# Mutational analysis of a nanobody designed against a bacterial phospholipase

The target is a phospholipase from the Terrabacteria group, and the sequence used may represent a single domain of it. The binder is a 116-residue nanobody (VHH).

Target sequence: MAVVLDIGDGVGALVLYLPAAYRGREIEVSPVGDEGRRTHTGALERRTARGAFCAAVYPALAEGWWRIWGDDPALPSRALIESGAVSEVDWR

Starting nanobody: QVQLVESGGGLVQPGGRLRLSCAASGFEGSNYIMQWYRQSPGTERELVAAIAIRRGKTDYGDSVKGRFTISRDNAKTTVYLEMNSLKPEDTATYYCSAQTVRGQYWGRGTQVTVSS

Co-folded model of the target and the binder:
């Protein structure tokens, strides 16, 4: 699946890699300090030559710190979004 | 081997100050986020402060903003938490944590007790 990234001018993207068991789950993120402003995307299976994986892709987040909402405090829960860049976090 | 070693915890009076340190080793060449979390018995761990180790950009929990400061040394191997205007509700075990793309690593924690 092609995902159009709308990055630059104060906007970056986040890719959250997920275990296959997350397929179909919506994973919310919000700006730190404005946690009522949640956005979400679904965990989708992505196929490559090396096999399938699951990811949530947030193609246009304002630069700054973001919280990734989850139930496991041992998983990474923060991302720093930078203009024109793709940030990666891996929950697998 | 990855290691995180906290130091600097102790007993202080309300209104006092304390400095925690976290020495990180085994992360050479990696970009990561250093974090301080805290936890009181019966509660979930709460993020206190974070710093993106290469960029230096910081983040703070609402309850400590303006009172605590996270920083790093020039070698980017030690991270500090300066704690000012301490309150009894800051009493907790404080954990240093390193967040990489693939995982989260934890120190053993250091106790901070704020009490008269």
């Amino acid at each position: 699946m092609a995902v159009v990234l709308d990055i630059g001018d104060g906007v970056g993207a986040l890719v959250l890699y997920l275990p296959a068991a997350y397929r179909g789950r919506e994973i919310e993120v919000s700006p730190v300090g404005d946690e009522g402003r949640r956005t979400h995307t679904g965990a989708l299976e992505r196929r490559t030559a090396r096999g399938a994986f699951c990811a949530a892709v947030y193609p246009a987040l304002a630069e700054g710190w973001w919280r990734i909402w989850g139930d496991d405090p041992a998983l990474p829960s923060r991302a720093l979004i930078e203009s024109g860049a793709v940030s990666e976090v891996d929950w697998r | 081997q990855v290691q995180l070693v906290e130091s600097g915890g102790g007993l202080v009076q309300p209104g006092g100050r304390l400095r925690l340190s976290c020495a990180a080793s085994g992360f050479e060449g990696s970009n990561y986020i250093m974090q301080w979390y805290r936890q009181s018995p019966g509660t979930e761990r709460e993020l206190v402060a974070a710093i993106a180790i290469r960029r230096g950009k910081t983040d703070y929990g609402d309850s400590v903003k303006g009172r605590f400061t996270i920083s790093r040394d020039n070698a980017k191997t030690t991270v500090y938490l300066e704690m000012n205007s301490l309150k009894p509700e800051d009493t907790a075990t404080y954990y240093c944590s390193a967040q990489t793309v693939r995982g989260q690593y934890w120190g053993r924690g250091t106790q901070v007790t704020v009490s008269s």

Residues are numbered sequentially along each chain, without an antibody numbering scheme. The site on the target includes W65, R78, L80 and D90 on strands, together with the loop from P73 to S77 and the loop residues E82 and R92. The starting nanobody faces W65, L80 and E82 mainly with CDR2, and A74, P76, R78 and D90 with CDR3.

All structures and effects described here are computational predictions, and none has been confirmed by experiment. Each step mutates the parent sequence, meaning the best design up to that point, and is compared with it.

## 1. G103I

The CDR3 mutation G103I is predicted to boost binding. Glycine only grazes target P76, and isoleucine lies lightly against both A74 and P76. Such marginal contacts explain little, although a side chain here may restrict a flexible loop or add some nonpolar cover. I103 is carried forward in the parent sequence.

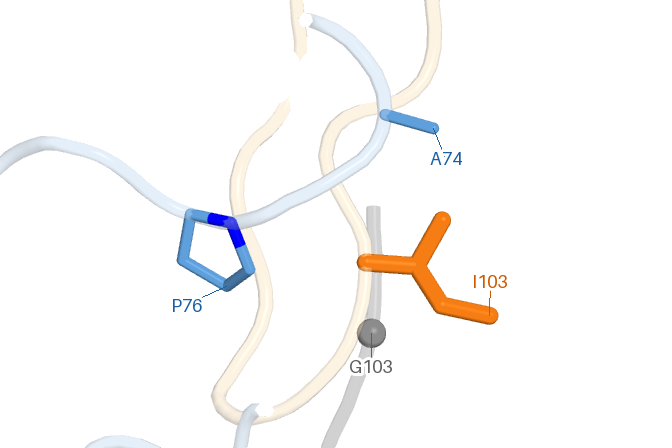
G103I beside target A74 and P76, with the old side chain in gray, the new one in orange and target residues in blue. Dashes in these pictures mark polar contacts in a single prediction; the text goes by what most predictions agree on, which may be fewer bonds.

## 2. R102K

With R102K in CDR3, predicted affinity is essentially unchanged. Lysine preserves both the packing and the salt bridge that arginine makes with target D90, and it no longer sits close to the like-charged target R92. Either basic residue appears to serve, and the parent keeps R102.

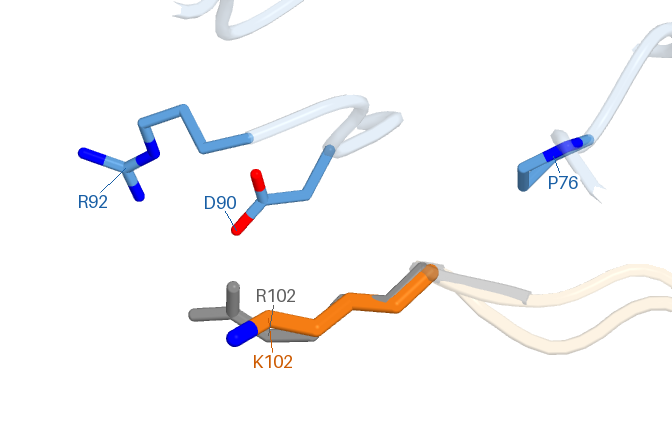
R102K with target P76, D90 and R92.

## 3. T100V

The T100V variant is expected to be a much weaker binder. T100, in CDR3, has only a glancing contact with target P76, yet the variant cannot be placed reliably on the target. The contacts do not account for this. Because valine resembles threonine in shape but lacks its hydroxyl, that group may help support the loop. T100 stays.

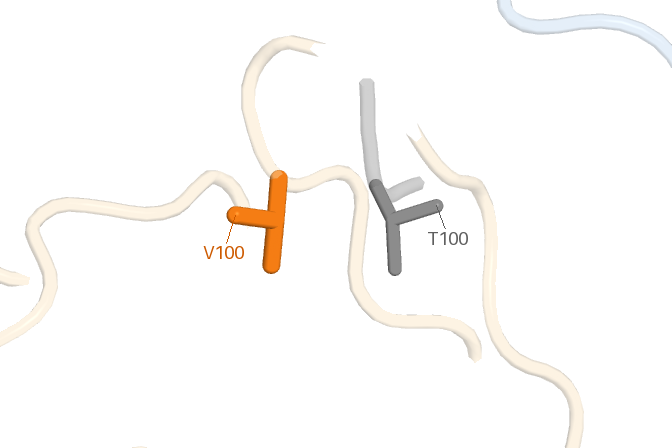
T100V, with no target residue near enough to be drawn.

## 4. R55H/T58D

Together, the CDR2 mutations R55H/T58D leave the modelled interaction about as strong as before. Histidine trades the salt bridge with target E82 for a hydrogen bond and rests against L80 and E82. Binder position 58 bonds to target W65 through its backbone, and aspartate maintains that link. The mutations could be individually neutral or could offset each other, and neither is kept.

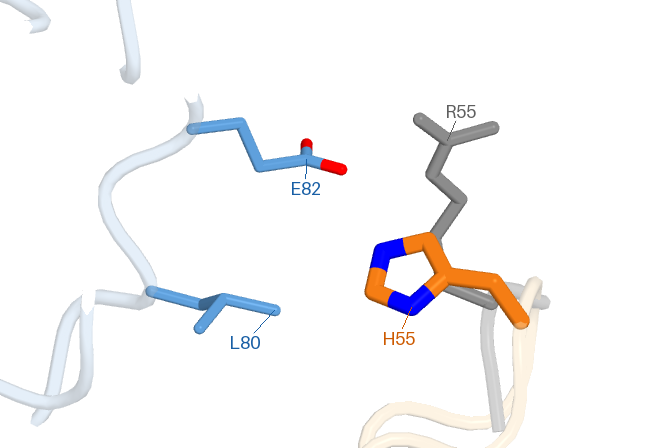
R55H with target L80 and E82.

## 5. Q99N

Predicted affinity decreases sharply with Q99N. In the parent, this CDR3 glutamine lies against target P76 and R78 and hydrogen-bonds to the backbone of S77 and R78. The variant has no dependable binding geometry. Asparagine offers the same amide on a side chain one carbon shorter, which suggests that reach is critical. The mutation is discarded.

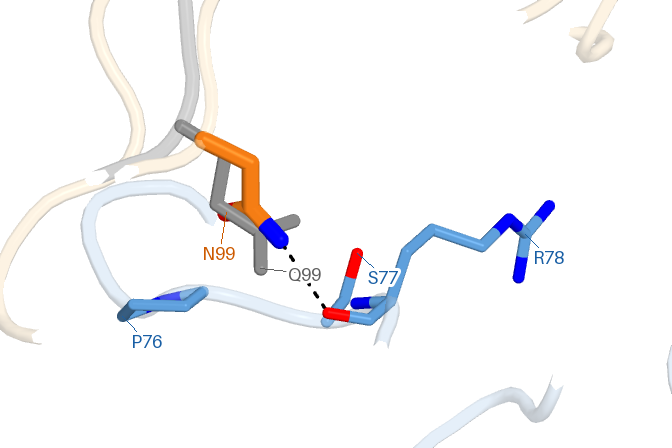
Q99N with target P76, S77 and R78.

## 6. Q104K

Q104K, in CDR3, is expected to reduce affinity greatly. Glutamine rests against target A74, and the two residues share a backbone hydrogen bond. Lysine still touches A74 and gains a hydrogen bond to target S77, but the backbone pairing disappears, as does the bond from binder W106 to the backbone of target P73. The long, charged side chain may disturb the fit along this loop. The parent retains Q104.

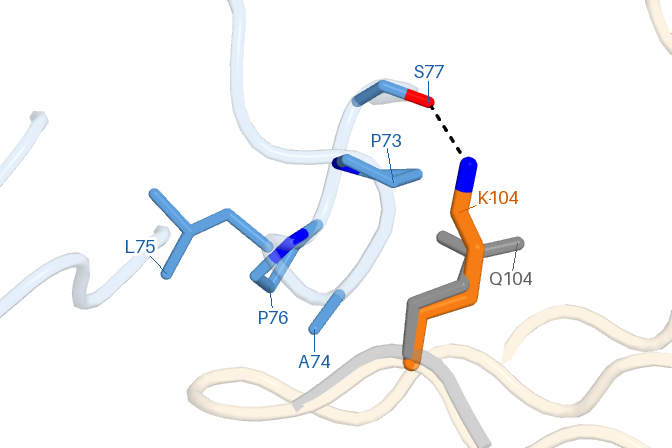
Q104K against the target loop from P73 to S77.

## 7. R102E

The modelled interaction gets weaker with R102E. Glutamate remains in contact with target D90 but replaces a salt bridge with two neighbouring negative charges. New hydrogen bonds from binder Q104 to target S77 do not make up the difference. Taken with the tolerance of lysine, this points to a preference for positive charge at position 102, and arginine stays.

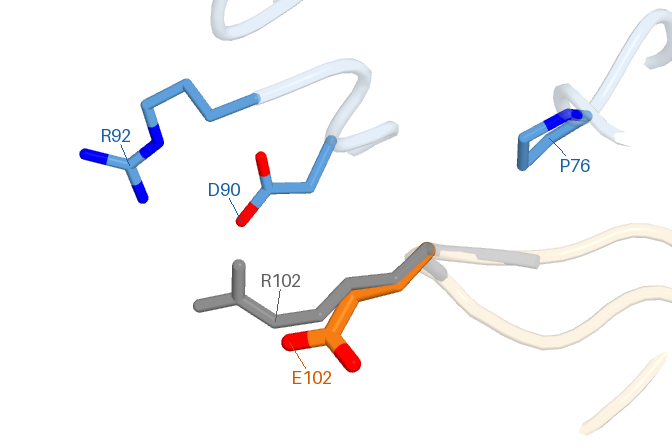
R102E with target P76, D90 and R92.

## 8. K57L

K57L, in CDR2, is predicted to diminish binding. Lysine lies against both W65 and L80 of the target, whereas leucine reaches only L80. The long, flexible lysine probably spans this nonpolar surface better than a shorter, branched side chain, even a more hydrophobic one. K57 is retained.

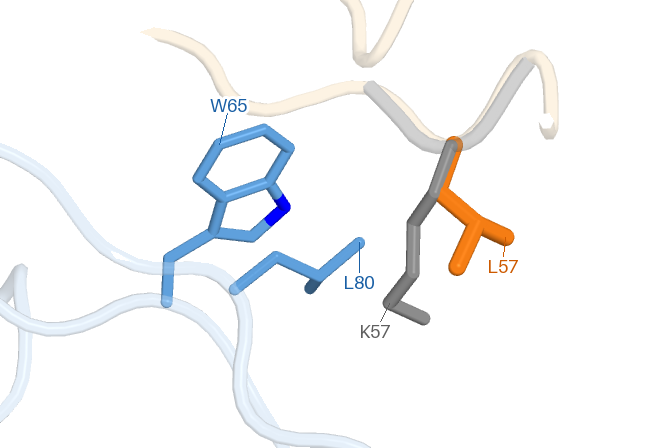
K57L with target W65 and L80.

## 9. Q104F

Introducing Q104F gives what is expected to be a far weaker binder. The parent's packing and backbone hydrogen bond with target A74 have no clear counterpart, because the variant's placement is uncertain. A rigid aromatic ring may be hard to accommodate where the two backbones come so close. The parent is unchanged.

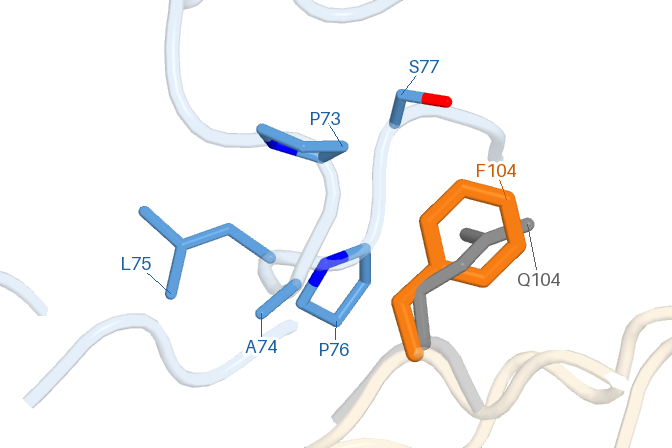
Q104F laid onto the parent's pose, beside target residues P73 to S77.

## 10. K57A/Q104F

For the combination K57A/Q104F, predicted affinity decreases steeply. No trustworthy complex emerges. Alanine removes most of the CDR2 side chain that covers target W65 and L80, while phenylalanine alters the CDR3 residue paired with A74. Since Q104F alone has a similar effect, this step says little about K57A. Both mutations are dropped.

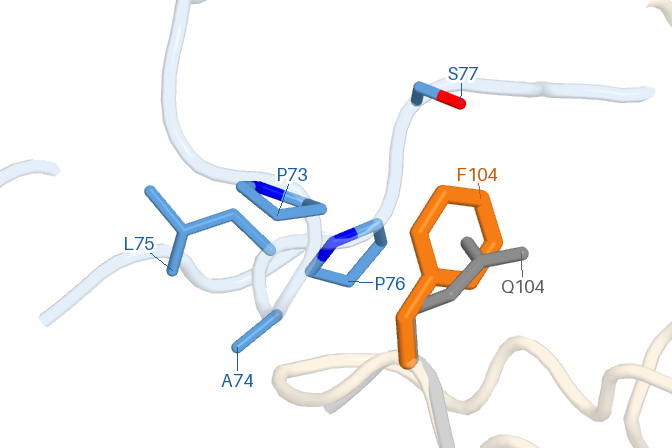
Q104F from the double mutant, laid onto the parent's pose beside target residues P73 to S77.

## 11. Q99Y/R102H

The CDR3 pair Q99Y/R102H is predicted to diminish binding severely. The variant does not settle into a well-defined position. Tyrosine replaces the amide that bonds to the backbone of target S77 and R78, and histidine, usually uncharged, replaces the salt-bridge partner of D90. Either change could be responsible, and neither is carried forward.

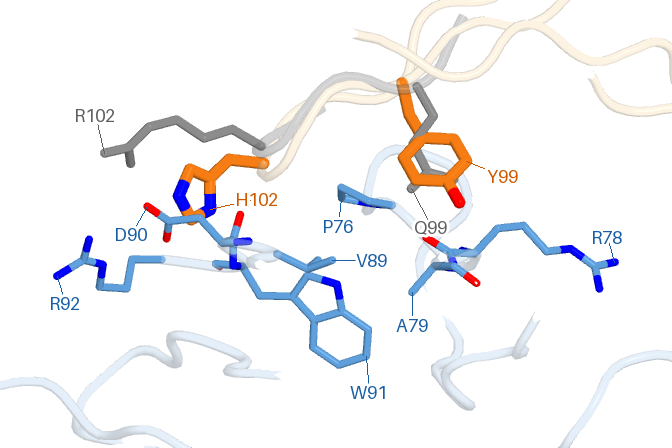
Q99Y/R102H laid onto the parent's pose, with target residues including P76, R78, D90 and R92.

## 12. I103F

I103F makes no appreciable difference to predicted affinity. Like isoleucine, phenylalanine merely brushes target A74 and P76. This CDR3 position seems to have room for a large nonpolar group without drawing any benefit from the added bulk. The parent keeps I103.

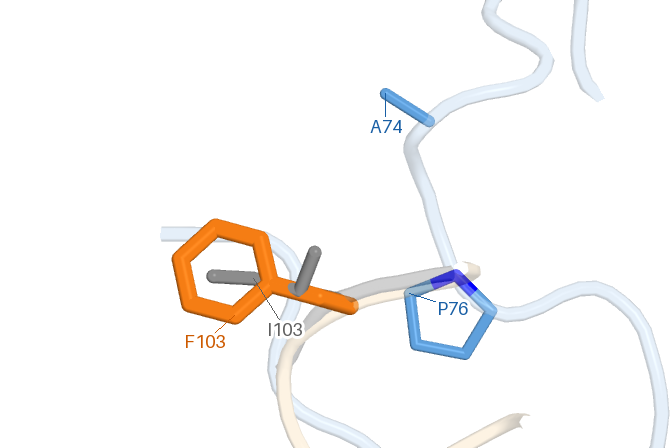
I103F with target A74 and P76.

## 13. R55N

R55N, in CDR2, is expected to enhance affinity. Asparagine hydrogen-bonds to target E82 in place of the arginine salt bridge, and the neighbouring binder residue R54 now forms a salt bridge with E82. The acid thus keeps a charged partner and gains a neutral one, an arrangement that may explain the benefit. Histidine also bonds to E82 in step 4, but without recruiting R54. N55 joins the parent sequence.

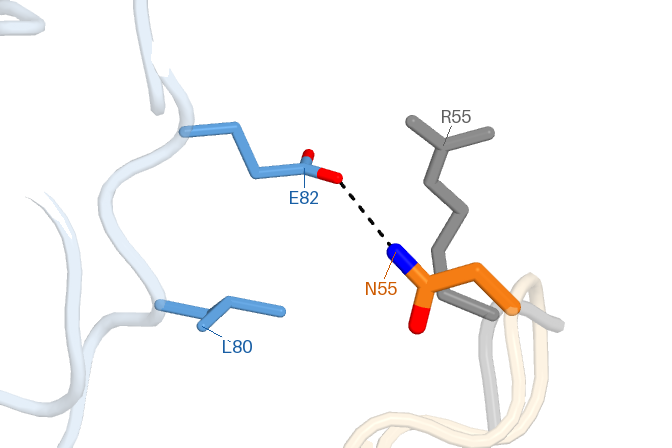
R55N with target L80 and E82.

## 14. Q104H

Predicted affinity decreases with Q104H. Histidine retains the packing and backbone hydrogen bond with target A74 and also touches L75, so the contacts do not explain the decline. As with phenylalanine, a ring may fit poorly beside this loop. Q104 remains.

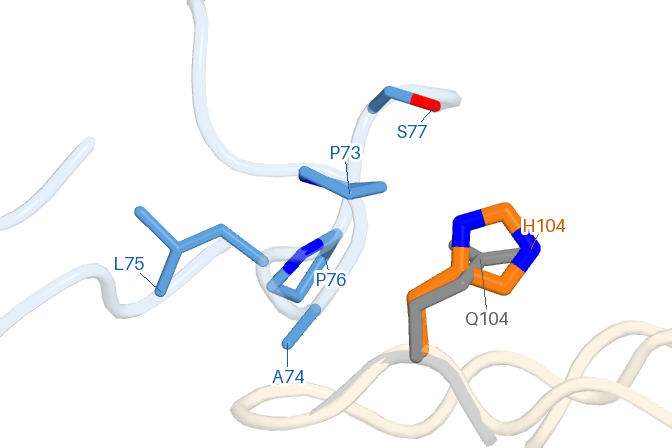
Q104H against the target loop from P73 to S77.

## 15. Q99L

The modelled interaction gets much weaker with Q99L. The variant has no reliable orientation on the target. Leucine could offer nonpolar contact to target P76 and R78, but its side chain cannot make the hydrogen bonds that glutamine forms with the backbone of S77 and R78. Their absence is a plausible cause, and the mutation is not kept.

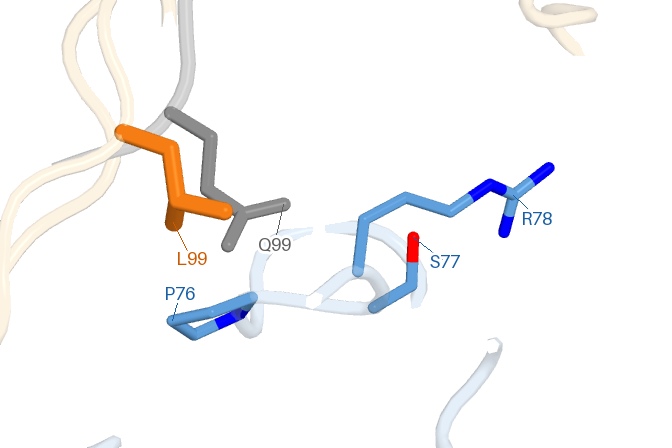
Q99L with target P76, S77 and R78.

## 16. D59M/Q104V

The D59M/Q104V variant is expected to bind about as well as the parent. In CDR2, methionine extends the aspartate's contact with target W65 to V32. In CDR3, valine preserves the backbone pairing with target A74 and adds contact with L75 and P76. Binder I33 gains contact with target R78 as binder L47 loses it, and the bond from binder W106 to target P73 disappears.

The small valine may be tolerated at position 104, or its cost may be hidden by a gain from methionine. The parent stays as it is.

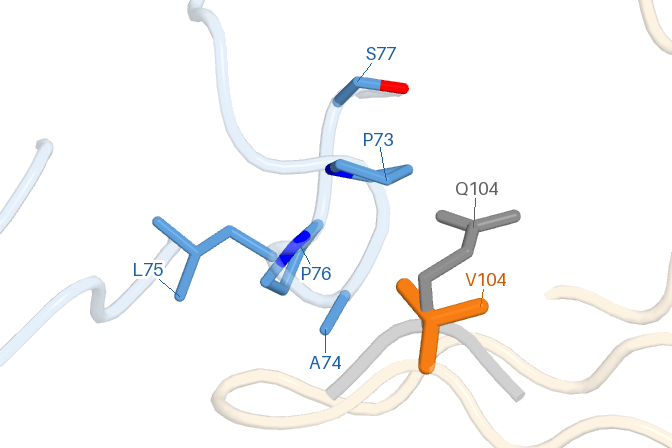
Q104V against the target loop from P73 to S77.

## 17. I51M/D59V

With the CDR2 mutations I51M/D59V, predicted affinity increases substantially. Methionine, like isoleucine before it, only skims target W65. Valine replaces a charged group beside that tryptophan and contacts target V32 as well, while the binder's framework residue Y37 gains a hydrogen bond to target R78.

A compact nonpolar residue plausibly suits V32 and W65 better than aspartate does. However, neither mutation is tested alone, and M59 reaches the same residues in step 16 with no net gain, so the credit belongs to the pair. Both enter the parent sequence.

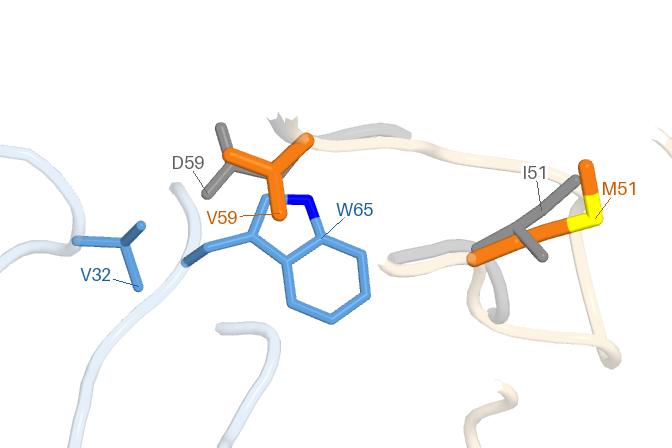
I51M/D59V with target V32 and W65.

## 18. R54Q/R102L

R54Q/R102L is expected to reduce affinity markedly. In CDR2, glutamine gives up the salt bridge with target E82 and makes no stable contact in its place. In CDR3, leucine still touches target D90 but cannot pair with its charge. Binder Y37 loses its bond to target R78, and binder Q104 gains a bond to target S77 but stops packing against A74. Removing both salt bridges probably drives the decline, although their shares cannot be separated. Both arginines stay.

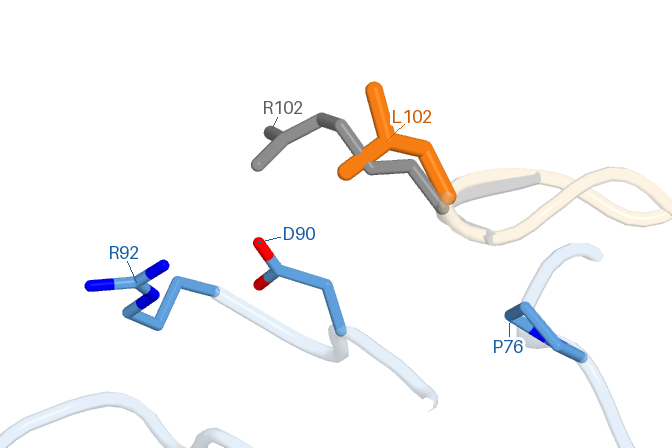
R102L with target P76, D90 and R92.

## 19. Q99L

Applied to the current parent, which now carries M51 and V59, Q99L is predicted to diminish binding greatly. Here leucine does sit against target P76 and R78, but the hydrogen bonds to the backbone of S77 and R78 are gone. The binder also loses the Y37 bond to R78 and the packing of V59 against V32 and Q104 against A74. Glutamine's hydrogen bonds therefore appear to help seat the wider interface, and Q99 is retained.

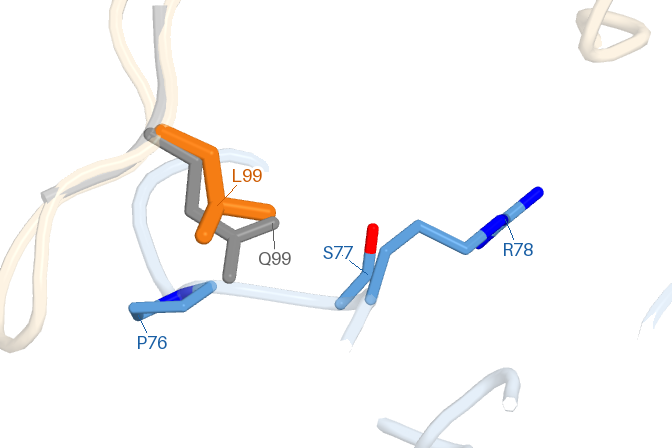
Q99L in the updated parent, with target P76, S77 and R78.

## Final design

The best design is the parent established in step 17, which carries I51M/R55N/D59V/G103I. It is expected to be a much stronger binder than the starting nanobody, and its interface is predicted with confidence.

Final nanobody: QVQLVESGGGLVQPGGRLRLSCAASGFEGSNYIMQWYRQSPGTERELVAAMAIRNGKTVYGDSVKGRFTISRDNAKTTVYLEMNSLKPEDTATYYCSAQTVRIQYWGRGTQVTVSS

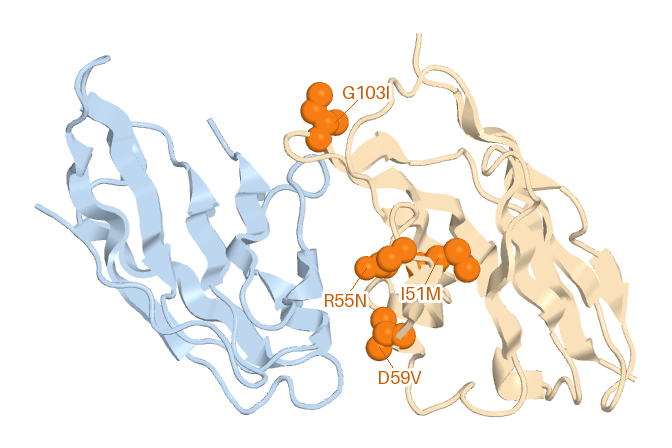
The final complex, with the target in pale blue, the binder in pale orange and the side chains that differ from the start as orange spheres.

## What the predictions favor at this site

Along the target segment from P73 to R78, the predictions favor precise hydrogen bonding. Binder position 99 prefers glutamine, whose amide reaches the backbone of S77 and R78, and the shorter asparagine and nonpolar leucine are both best avoided. T100 is worth preserving despite its minimal contact. At position 104, which pairs with the backbone of A74, glutamine is preferred to lysine or a ring, with valine a possible alternative. Position 103 does better with isoleucine or phenylalanine than with glycine. The framework also contributes, with Y37 and L47 meeting target R78 and W106 bonding to the backbone of P73.

At the target's acidic residues, the predictions favor positive partners. D90 pairs with the backbone of binder V101 and suits arginine or lysine at position 102, but not glutamate. E82 is served by binder R54 and K57 together with the small, neutral amide of N55. Removing the charges at positions 54 and 102 together is strongly disfavored.

Around target V32, W65 and L80, the predictions favor nonpolar cover. Binder I33, A50, A52 and V59 lie against W65, V59 also reaches V32, and the backbone of T58 bonds to W65. The support for V59 comes jointly with M51. Hydrophobicity alone is not enough, however, since the long lysine at position 57 is preferred to leucine beside L80.